# Designing a minibinder against a replicase

The target is a replicase, or possibly one domain of it.

Target sequence: MYNSMSMLPTIPYNILVYLARQDEAEDLWKMLKYSGYDALSKPNLTFSEKLELIWRSGPQDKFGVFFTPLVEDMICESKCVLKIYDYYIHAKELYTSTVVYAFDFLYGGQMSLVEYDGVPVSRGDLFINKALSVLNGAEVGGVGKLTFLDDMSRYSLGRATIGNSKTFTGVQLFLAVNVGDTGISYGCET

The site centres on a strand running from Tyr85 to Ala91, with nearby loops and a helix carrying Arg154 and Tyr155. The starting binder has 66 residues and pairs its first strand with that target strand.

Starting binder: SEKHFFPFANPRFVRRDLEAYFPDDPEARRRVEEAARRALEEEGESFEISVTVEKDGETFTFTFVR

Backbone model:
């Protein structure tokens, strides 16, 4: 059956909406919105404010969430950025069986630390911790179950100097969605 | 006839994936690394470079885009 192909285009958006609804993800959202050491002491964001971080078109400089890896380096150097995109696709015959999504949390080196419970911690480590606690094993509407791929995870995307002495760094997660026919019935009529 | 796609491969970091997927095939790794090198040397503001290699009758396509 081929109904699983109709869900692929909306998966990053549906994951983000799920993430925006989870109270346990509030610290992650604050770290995306606020670049300072004191990011976690800032006010909570509303659901609408979280979704407004999604870049749709035009200049990228005022947004923090991108469903494409094609983001200008200057943006990643000046603030926190989350990229969600299809990193790996495994196709069987005429349909997709597995898609692995990359979650790139990127930020300039000056944003490497954030205050958490009164002590300085790695912003990247905290991004990983908060993202996994909410998303690993999560059943997401319009997506299915997300599974963390430990053997594909990257601890750092590296650092780059881009012609102006600034650098950015970050962490990358891989979460898999099994789509298409692997011999498993979905149990819903989608 | 299985196909594997990396639609947004990162030319700076693809070596880690190649060592995982092609540990015993230095020629496949070399071909993908050459495409990655071309992507890094590309002077245009936008480009798309793809390379396809095979392993055990299955195809792996790496696409580098900007």
């Amino acid at each position: 059956m081929y109904n699983s192909m109709s869900m692929l285009p909306t998966i990053p958006y549906n994951i983000l909406v799920y993430l925006a609804r989870q109270d346990e993800a509030e610290d992650l959202w604050k770290m995306l919105k606020y670049s300072g050491y004191d990011a976690l002491s800032k006010p909570n964001l509303t659901f609408s404010e979280k979704l407004e971080l999604i870049w749709r078109s035009g200049p990228q400089d005022k947004f923090g969430v991108f469903f494409t890896p094609l983001v200008e380096d200057m943006i990643c150097e000046s603030k926190c950025v989350l990229k969600i995109y299809d990193y790996y696709i495994h196709a069987k015959e005429l349909y997709t069986s597995t898609v692995v999504y990359a979650f790139d949390f990127l930020y300039g080196g000056q944003m490497s630390l954030v205050e958490y419970d009164g002590v300085p911690v790695s912003r990247g480590d905290l991004f990983i911790n908060k993202a996994l606690s909410v998303l690993n094993g999560a059943e997401v509407g319009g997506v299915g179950k997300l599974t963390f791929l430990d053997d594909m995870s990257r601890y750092s995307l590296g650092r780059a100097t881009i012609g102006n002495s600034k650098t950015f760094t970050g962490v990358q997660l891989f979460l898999a969605v099994n789509v298409g026919d692997t011999g498993i019935s979905y149990g819903c009529e989608t | 006839s299985e196909k594997h796609f990396f639609p947004f491969a990162n030319p700076r970091f693809v070596r880690r994936d190649l060592e995982a997927y092609f540990p015993d095939d230095p020629e496949a790794r070399r071909r993908v690394e050459e495409a990655a090198r071309r992507a890094l040397e590309e002077e245009g503001e936008s480009f798309e470079i793809s390379v396809t290699v095979e392993k055990d009758g299955e195809t792996f396509t790496f696409t580098f885009v900007r």

All structures and outcomes here are computed, and none has been measured. Each variant is compared with the template, the best design up to that point. Mutations are always in the binder.

## 1. F5Y and F8W

Q: Binder Phe5 pairs backbones with target Ile89 and rests against it, while loop residue Phe8 touches target Pro69 and Tyr85. Does the F5Y/F8W variant bind more tightly?

A: Yes, it is predicted to, and it becomes the template. Tyr5 keeps the same contacts. Trp8 adds target Leu70 and Asp86, hydrogen-bonding to the latter. Its larger ring and NH donor may help, but neither mutation is tried alone.

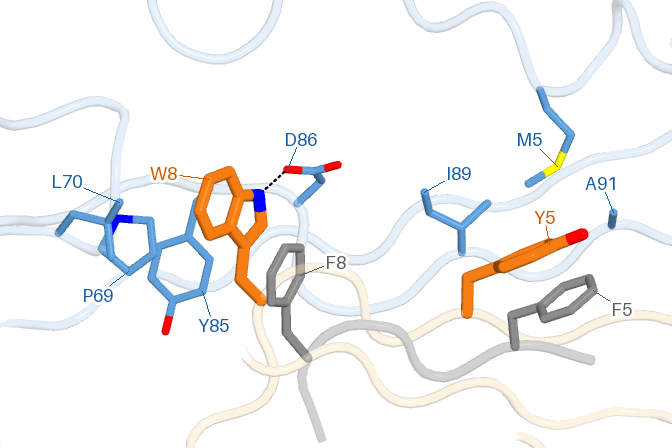
F5Y and F8W near target Pro69, Leu70, Tyr85, Asp86 and Ile89, with old side chains gray, new ones orange and target residues blue. In every panel, a dashed line is a polar contact in that particular model; only those that persist from model to model count as bonds in the text.

## 2. H4R

Q: Binder strand residue His4 hydrogen-bonds to target Tyr88 and lies against Tyr88 and His90. If I introduce H4R, does binding go down?

A: Yes, predicted binding drops sharply, with no reliable placement for the binder. Long, charged arginine probably cannot mimic a compact ring between these aromatics.

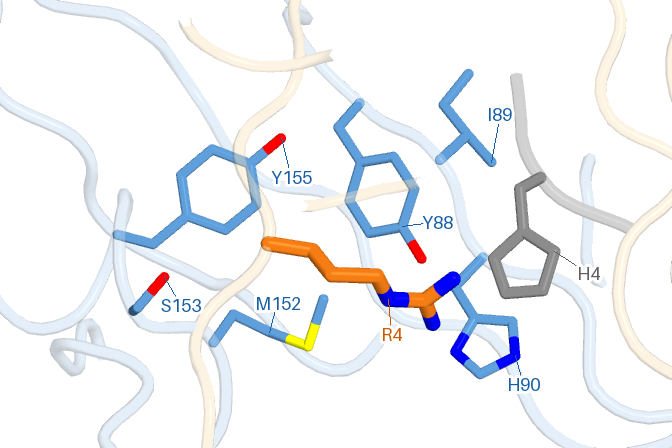
H4R overlaid on the template's pose, near target Tyr88 and His90.

## 3. F6M

Q: Binder strand residue Phe6 sits against target Tyr87 and Tyr88. How would you describe the impact of F6M?

A: Strongly negative, most likely. The modelled complex becomes uncertain. Methionine is hydrophobic too, which suggests that the flat ring itself matters.

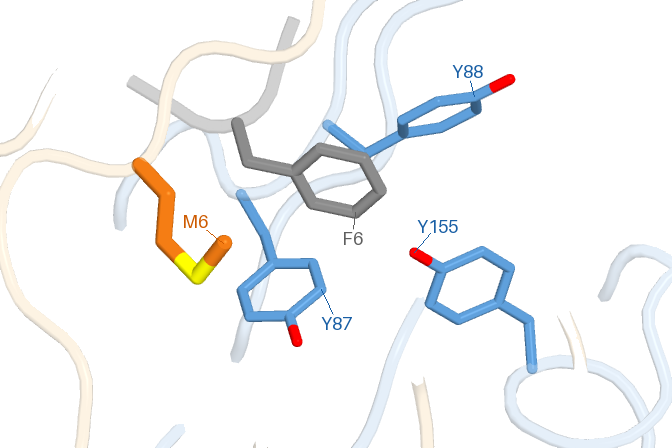
F6M overlaid on the template's pose, near target Tyr87 and Tyr88.

## 4. Y5W

Q: Binder Tyr5 meets target Ile89 through both backbone and side chain. Does Y5W bind more tightly than the template?

A: No, far less tightly in the prediction, which finds no convincing arrangement. A position that accepts phenylalanine and tyrosine may not suit a double ring.

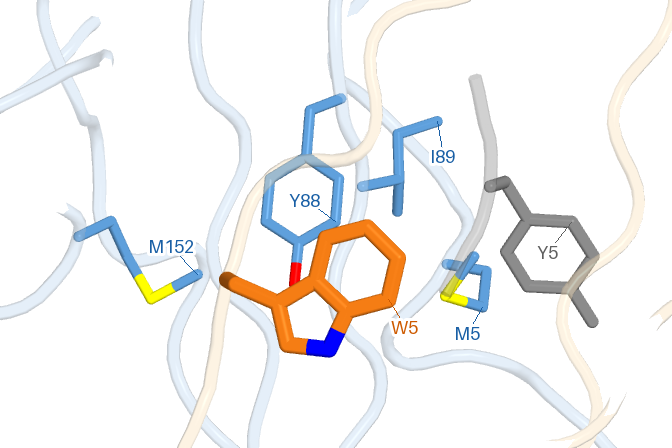
Y5W overlaid on the template's pose, near target Met5 and Ile89.

## 5. D17M

Q: Binder helix residue Asp17 touches and hydrogen-bonds to target Tyr87. Does D17M lower binding?

A: Yes, computed binding falls steeply and the binder's position is unresolved. Methionine is a poor hydrogen-bond partner. It also lacks the charge that paired with target Arg154 in the starting design, though the template lacks that salt bridge too.

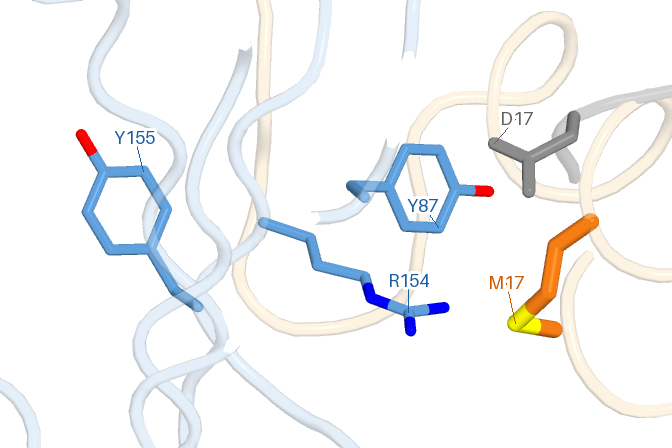
D17M near target Tyr87, Arg154 and Tyr155.

## 6. Y5E and W8L

Q: Binder Tyr5 rests against target Ile89, and Trp8 spans target Pro69, Leu70, Tyr85 and Asp86. What is the impact of Y5E with W8L?

A: Very negative, most likely, with no dependable model of the complex. Glutamate puts charge beside a hydrophobic residue, and leucine cannot hydrogen-bond to Asp86. Either could be responsible.

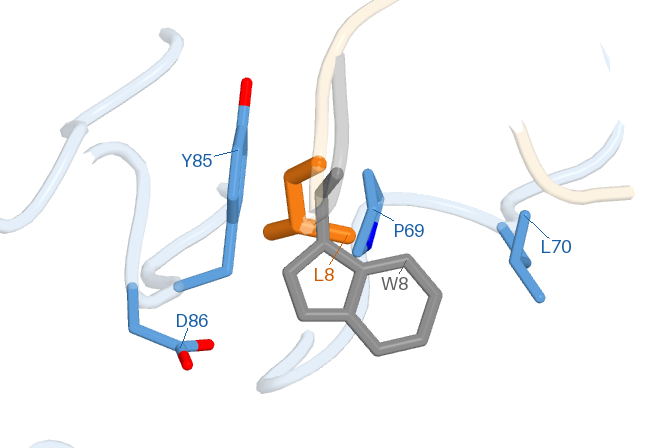
W8L overlaid on the template's pose, near target Pro69, Leu70, Tyr85 and Asp86.

## 7. Y21W

Q: Binder helix residue Tyr21 leans on target Tyr155. Does the Y21W variant bind more tightly?

A: Yes, more tightly by prediction, and it becomes the template. Trp21 contacts target Tyr88 instead, and binder Phe13 gains contact with target Thr161. The broader ring may help the helix cover the strand that the binder already grips.

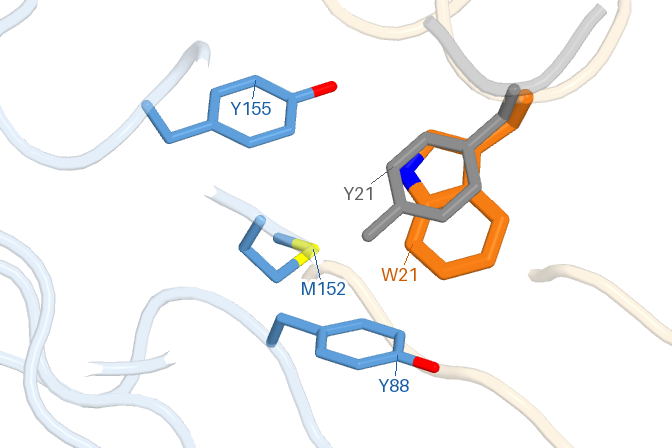
Y21W near target Tyr88, Met152 and Tyr155.

## 8. K3W and P7M

Q: Binder Lys3 pairs backbones with target Ala91, and Pro7, just past the strand, touches target Asp86 and Ile89. If I introduce K3W and P7M, does binding go down?

A: Yes, it is expected to plunge, and no clear binding mode emerges. Tryptophan's bulk could disturb the pairing, or losing proline could loosen the loop.

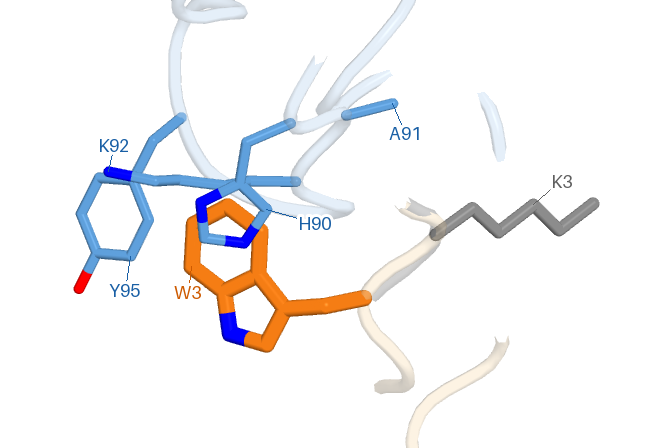
K3W overlaid on the template's pose, near target His90, Ala91 and Lys92.

## 9. H4R with Trp21 present

Q: Binder His4 still engages target Tyr88 and His90. How does H4R affect the current template?

A: Very negatively, most likely. The binder again cannot be placed reliably, so Trp21's contact with Tyr88 apparently does not compensate for losing histidine.

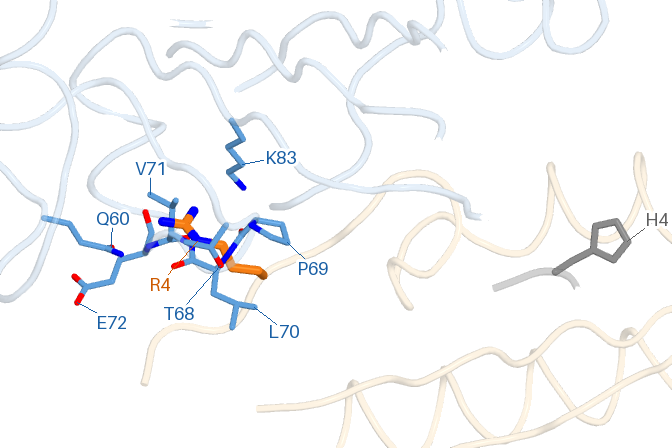
H4R overlaid on the template's pose, with target Thr68, Pro69, Leu70 and Glu72.

## 10. F13H

Q: Binder loop residue Phe13 lies against target Thr161 and Ile162. Does F13H bind more tightly?

A: No, about as tightly in the model, so the template stays. His13 only grazes target Gly163. Target Tyr155 gains binder Trp21 as a partner while losing Arg16 and Ala20. Phe13's contacts seem dispensable, or the rearrangement offsets their loss.

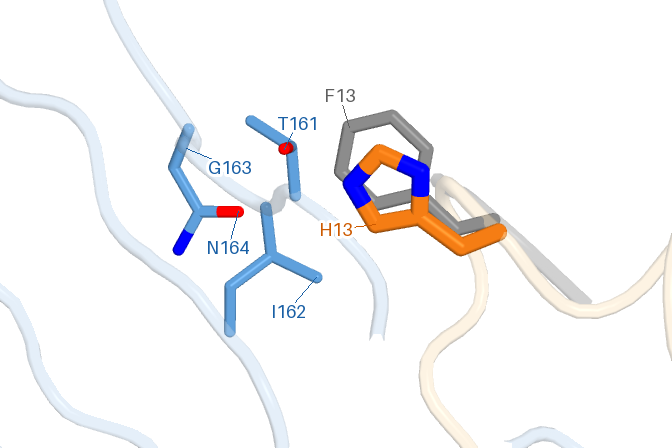
F13H near target Thr161, Ile162 and Gly163.

## 11. H4R and D17Q

Q: Binder His4 and Asp17 hydrogen-bond to target Tyr88 and Tyr87, respectively. Does combining H4R with D17Q reduce binding?

A: Yes, predicted binding falls heavily, leaving no trustworthy structure. H4R does this alone, so the variant says little about glutamine.

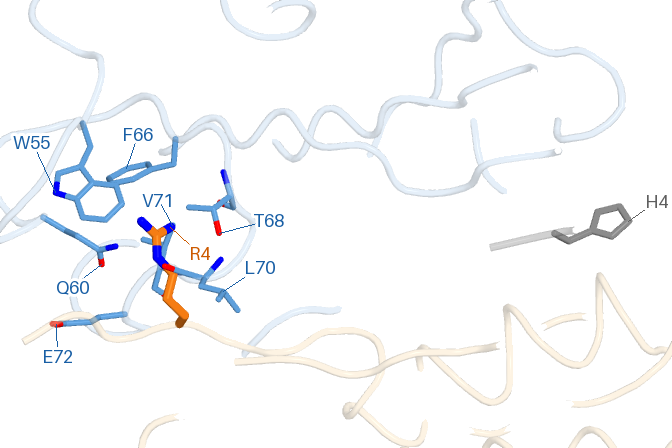
H4R overlaid on the template's pose, with target Trp55, Phe66, Thr68 and Leu70.

## 12. Y5V

Q: Binder Tyr5 lays its ring against target Ile89 while their backbones pair. How would you describe the impact of Y5V?

A: Strongly negative, most likely. Val5 keeps the backbone hydrogen bond but loses the packing, and binder Arg16 and Ala20 lose contact with target Tyr155. Valine suits strands but seems too short here. Given Y5W, a single aromatic ring looks like the best fit.

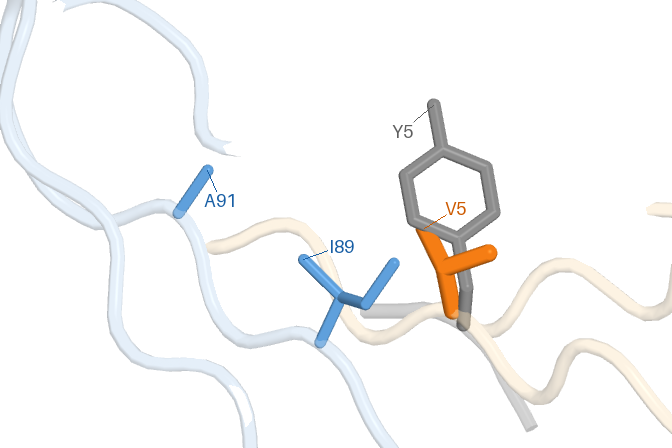
Y5V near target Ile89 and Ala91.

## 13. N10L and A20V

Q: Binder loop residue Asn10 just brushes target Ile162, and helix residue Ala20 touches target Tyr155. Does N10L/A20V bind more tightly?

A: No, much less tightly in the prediction, with the docking left uncertain. The contacts do not explain this. Asparagine may shape the loop, or branched valine may strain the helix.

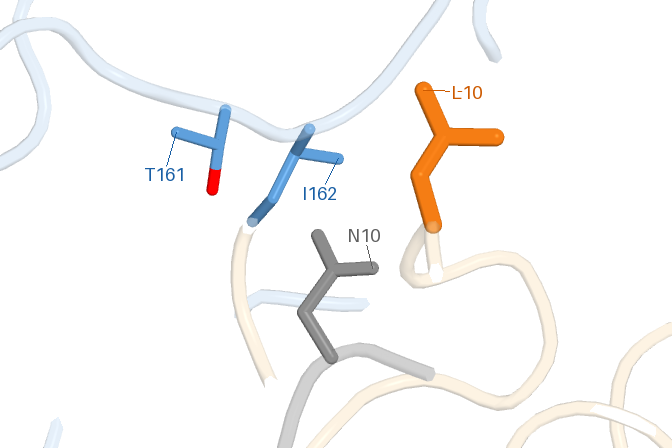
N10L overlaid on the template's pose, near target Thr161 and Ile162.

## 14. P7I and F13N

Q: Binder Pro7 touches target Asp86 and Ile89, and Phe13 touches target Thr161 and Ile162. If I introduce P7I and F13N, does binding go down?

A: Yes, computed binding drops greatly, and the binder sits differently. Ile7 now meets target Pro69 and Leu70, while Asn13 hydrogen-bonds to the backbone of target Tyr87. Losing proline's rigidity is a plausible cause, but position 7 never changes alone.

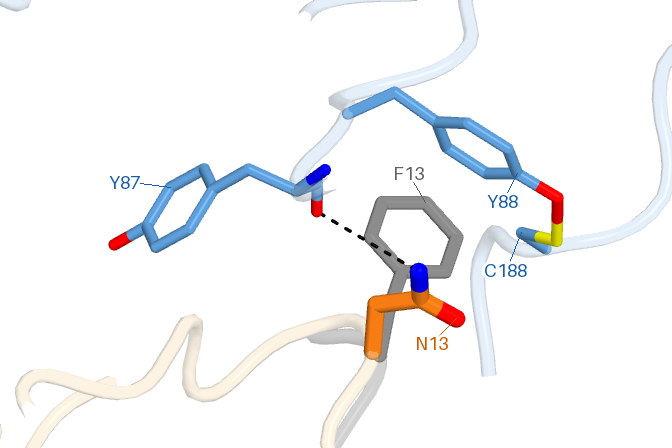
F13N near target Tyr87 and Tyr88, with the template overlaid on the variant's pose.

## 15. A20M

Q: Binder Ala20 sits against target Tyr155. What is the impact of A20M?

A: Negligible, most likely, and the template stays. Met20 keeps Tyr155 and also reaches target Met152. There appears to be room, but the cost of ordering a flexible side chain may cancel the added contact.

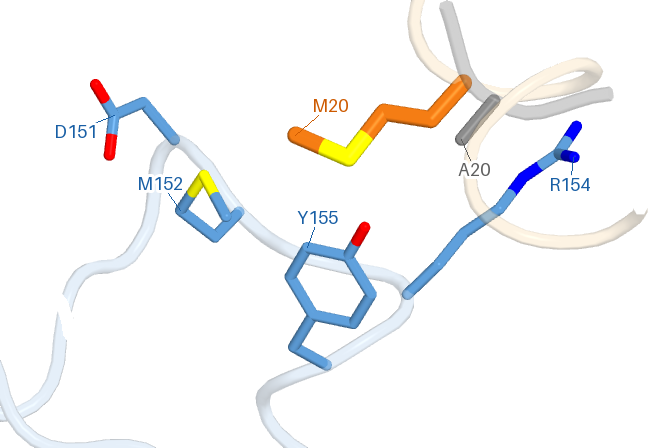
A20M near target Met152 and Tyr155.

## 16. F6S

Q: Binder Phe6 nestles against target Tyr87 and Tyr88. Does F6S bind more tightly than the template?

A: No, it is predicted to bind far more weakly, without a settled position. Small, polar serine cannot cover the tyrosines. As with methionine, the missing ring is the likely problem.

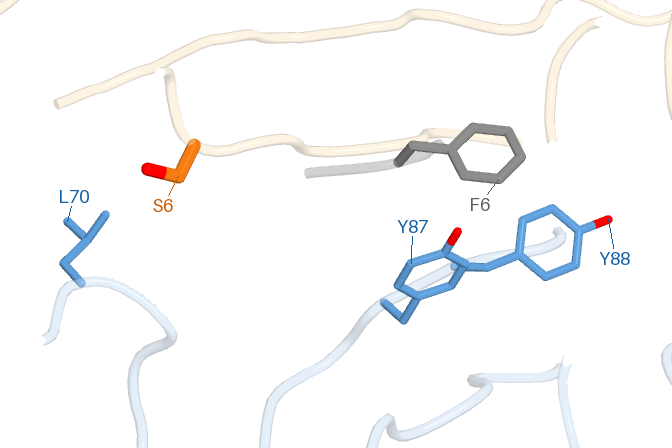
F6S overlaid on the template's pose, near target Tyr87 and Tyr88.

## 17. D17G

Q: Binder Asp17 hydrogen-bonds to target Tyr87 from the helix. Does D17G lower binding?

A: Yes, modelled binding falls sharply and the complex is poorly defined. Glycine can destabilize helices, but D17M fares similarly, pointing to the lost carboxylate as a shared cause.

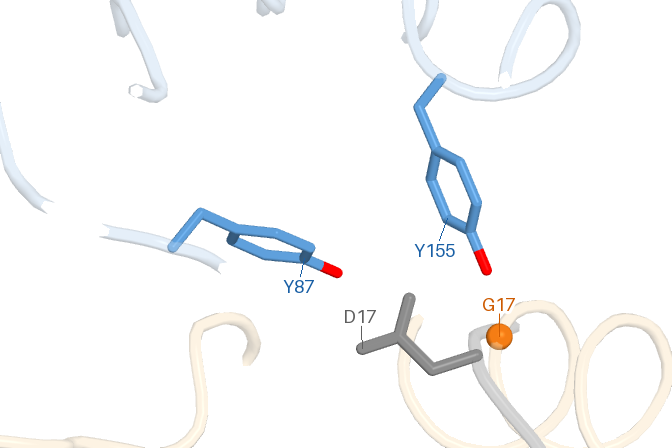
D17G overlaid on the template's pose, near target Tyr87 and Tyr155.

## What this target wants

The best design is variant 7, carrying F5Y, F8W and Y21W. It is predicted to bind better than the starting design, and its interface is modelled with confidence.

Final binder: SEKHYFPWANPRFVRRDLEAWFPDDPEARRRVEEAARRALEEEGESFEISVTVEKDGETFTFTFVR

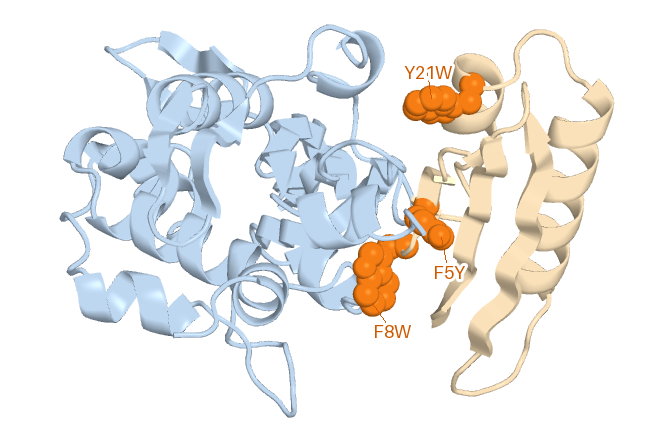
The final complex, with the target pale blue, the binder pale orange and the mutated side chains as orange spheres.

The predictions favor a binder strand that pairs with target Ile89 and Ala91 and presents rings. These are His4 against target Tyr88 and His90, tyrosine or phenylalanine at 5 against Ile89, and Phe6 against Tyr87 and Tyr88. In the following loop they favor Trp8 hydrogen-bonded to target Asp86, though its benefit appears only alongside Tyr5. From the helix, they favor Asp17 bonding to target Tyr87 and Trp21 covering Tyr88.

Binder positions 13 and 20 tolerate histidine and methionine, respectively, without predicted gain. The models argue against arginine at 4, tryptophan or valine at 5, methionine or serine at 6, and methionine or glycine at 17. Keeping Lys3, Pro7 and Asn10 is prudent, although the evidence comes only from double mutations.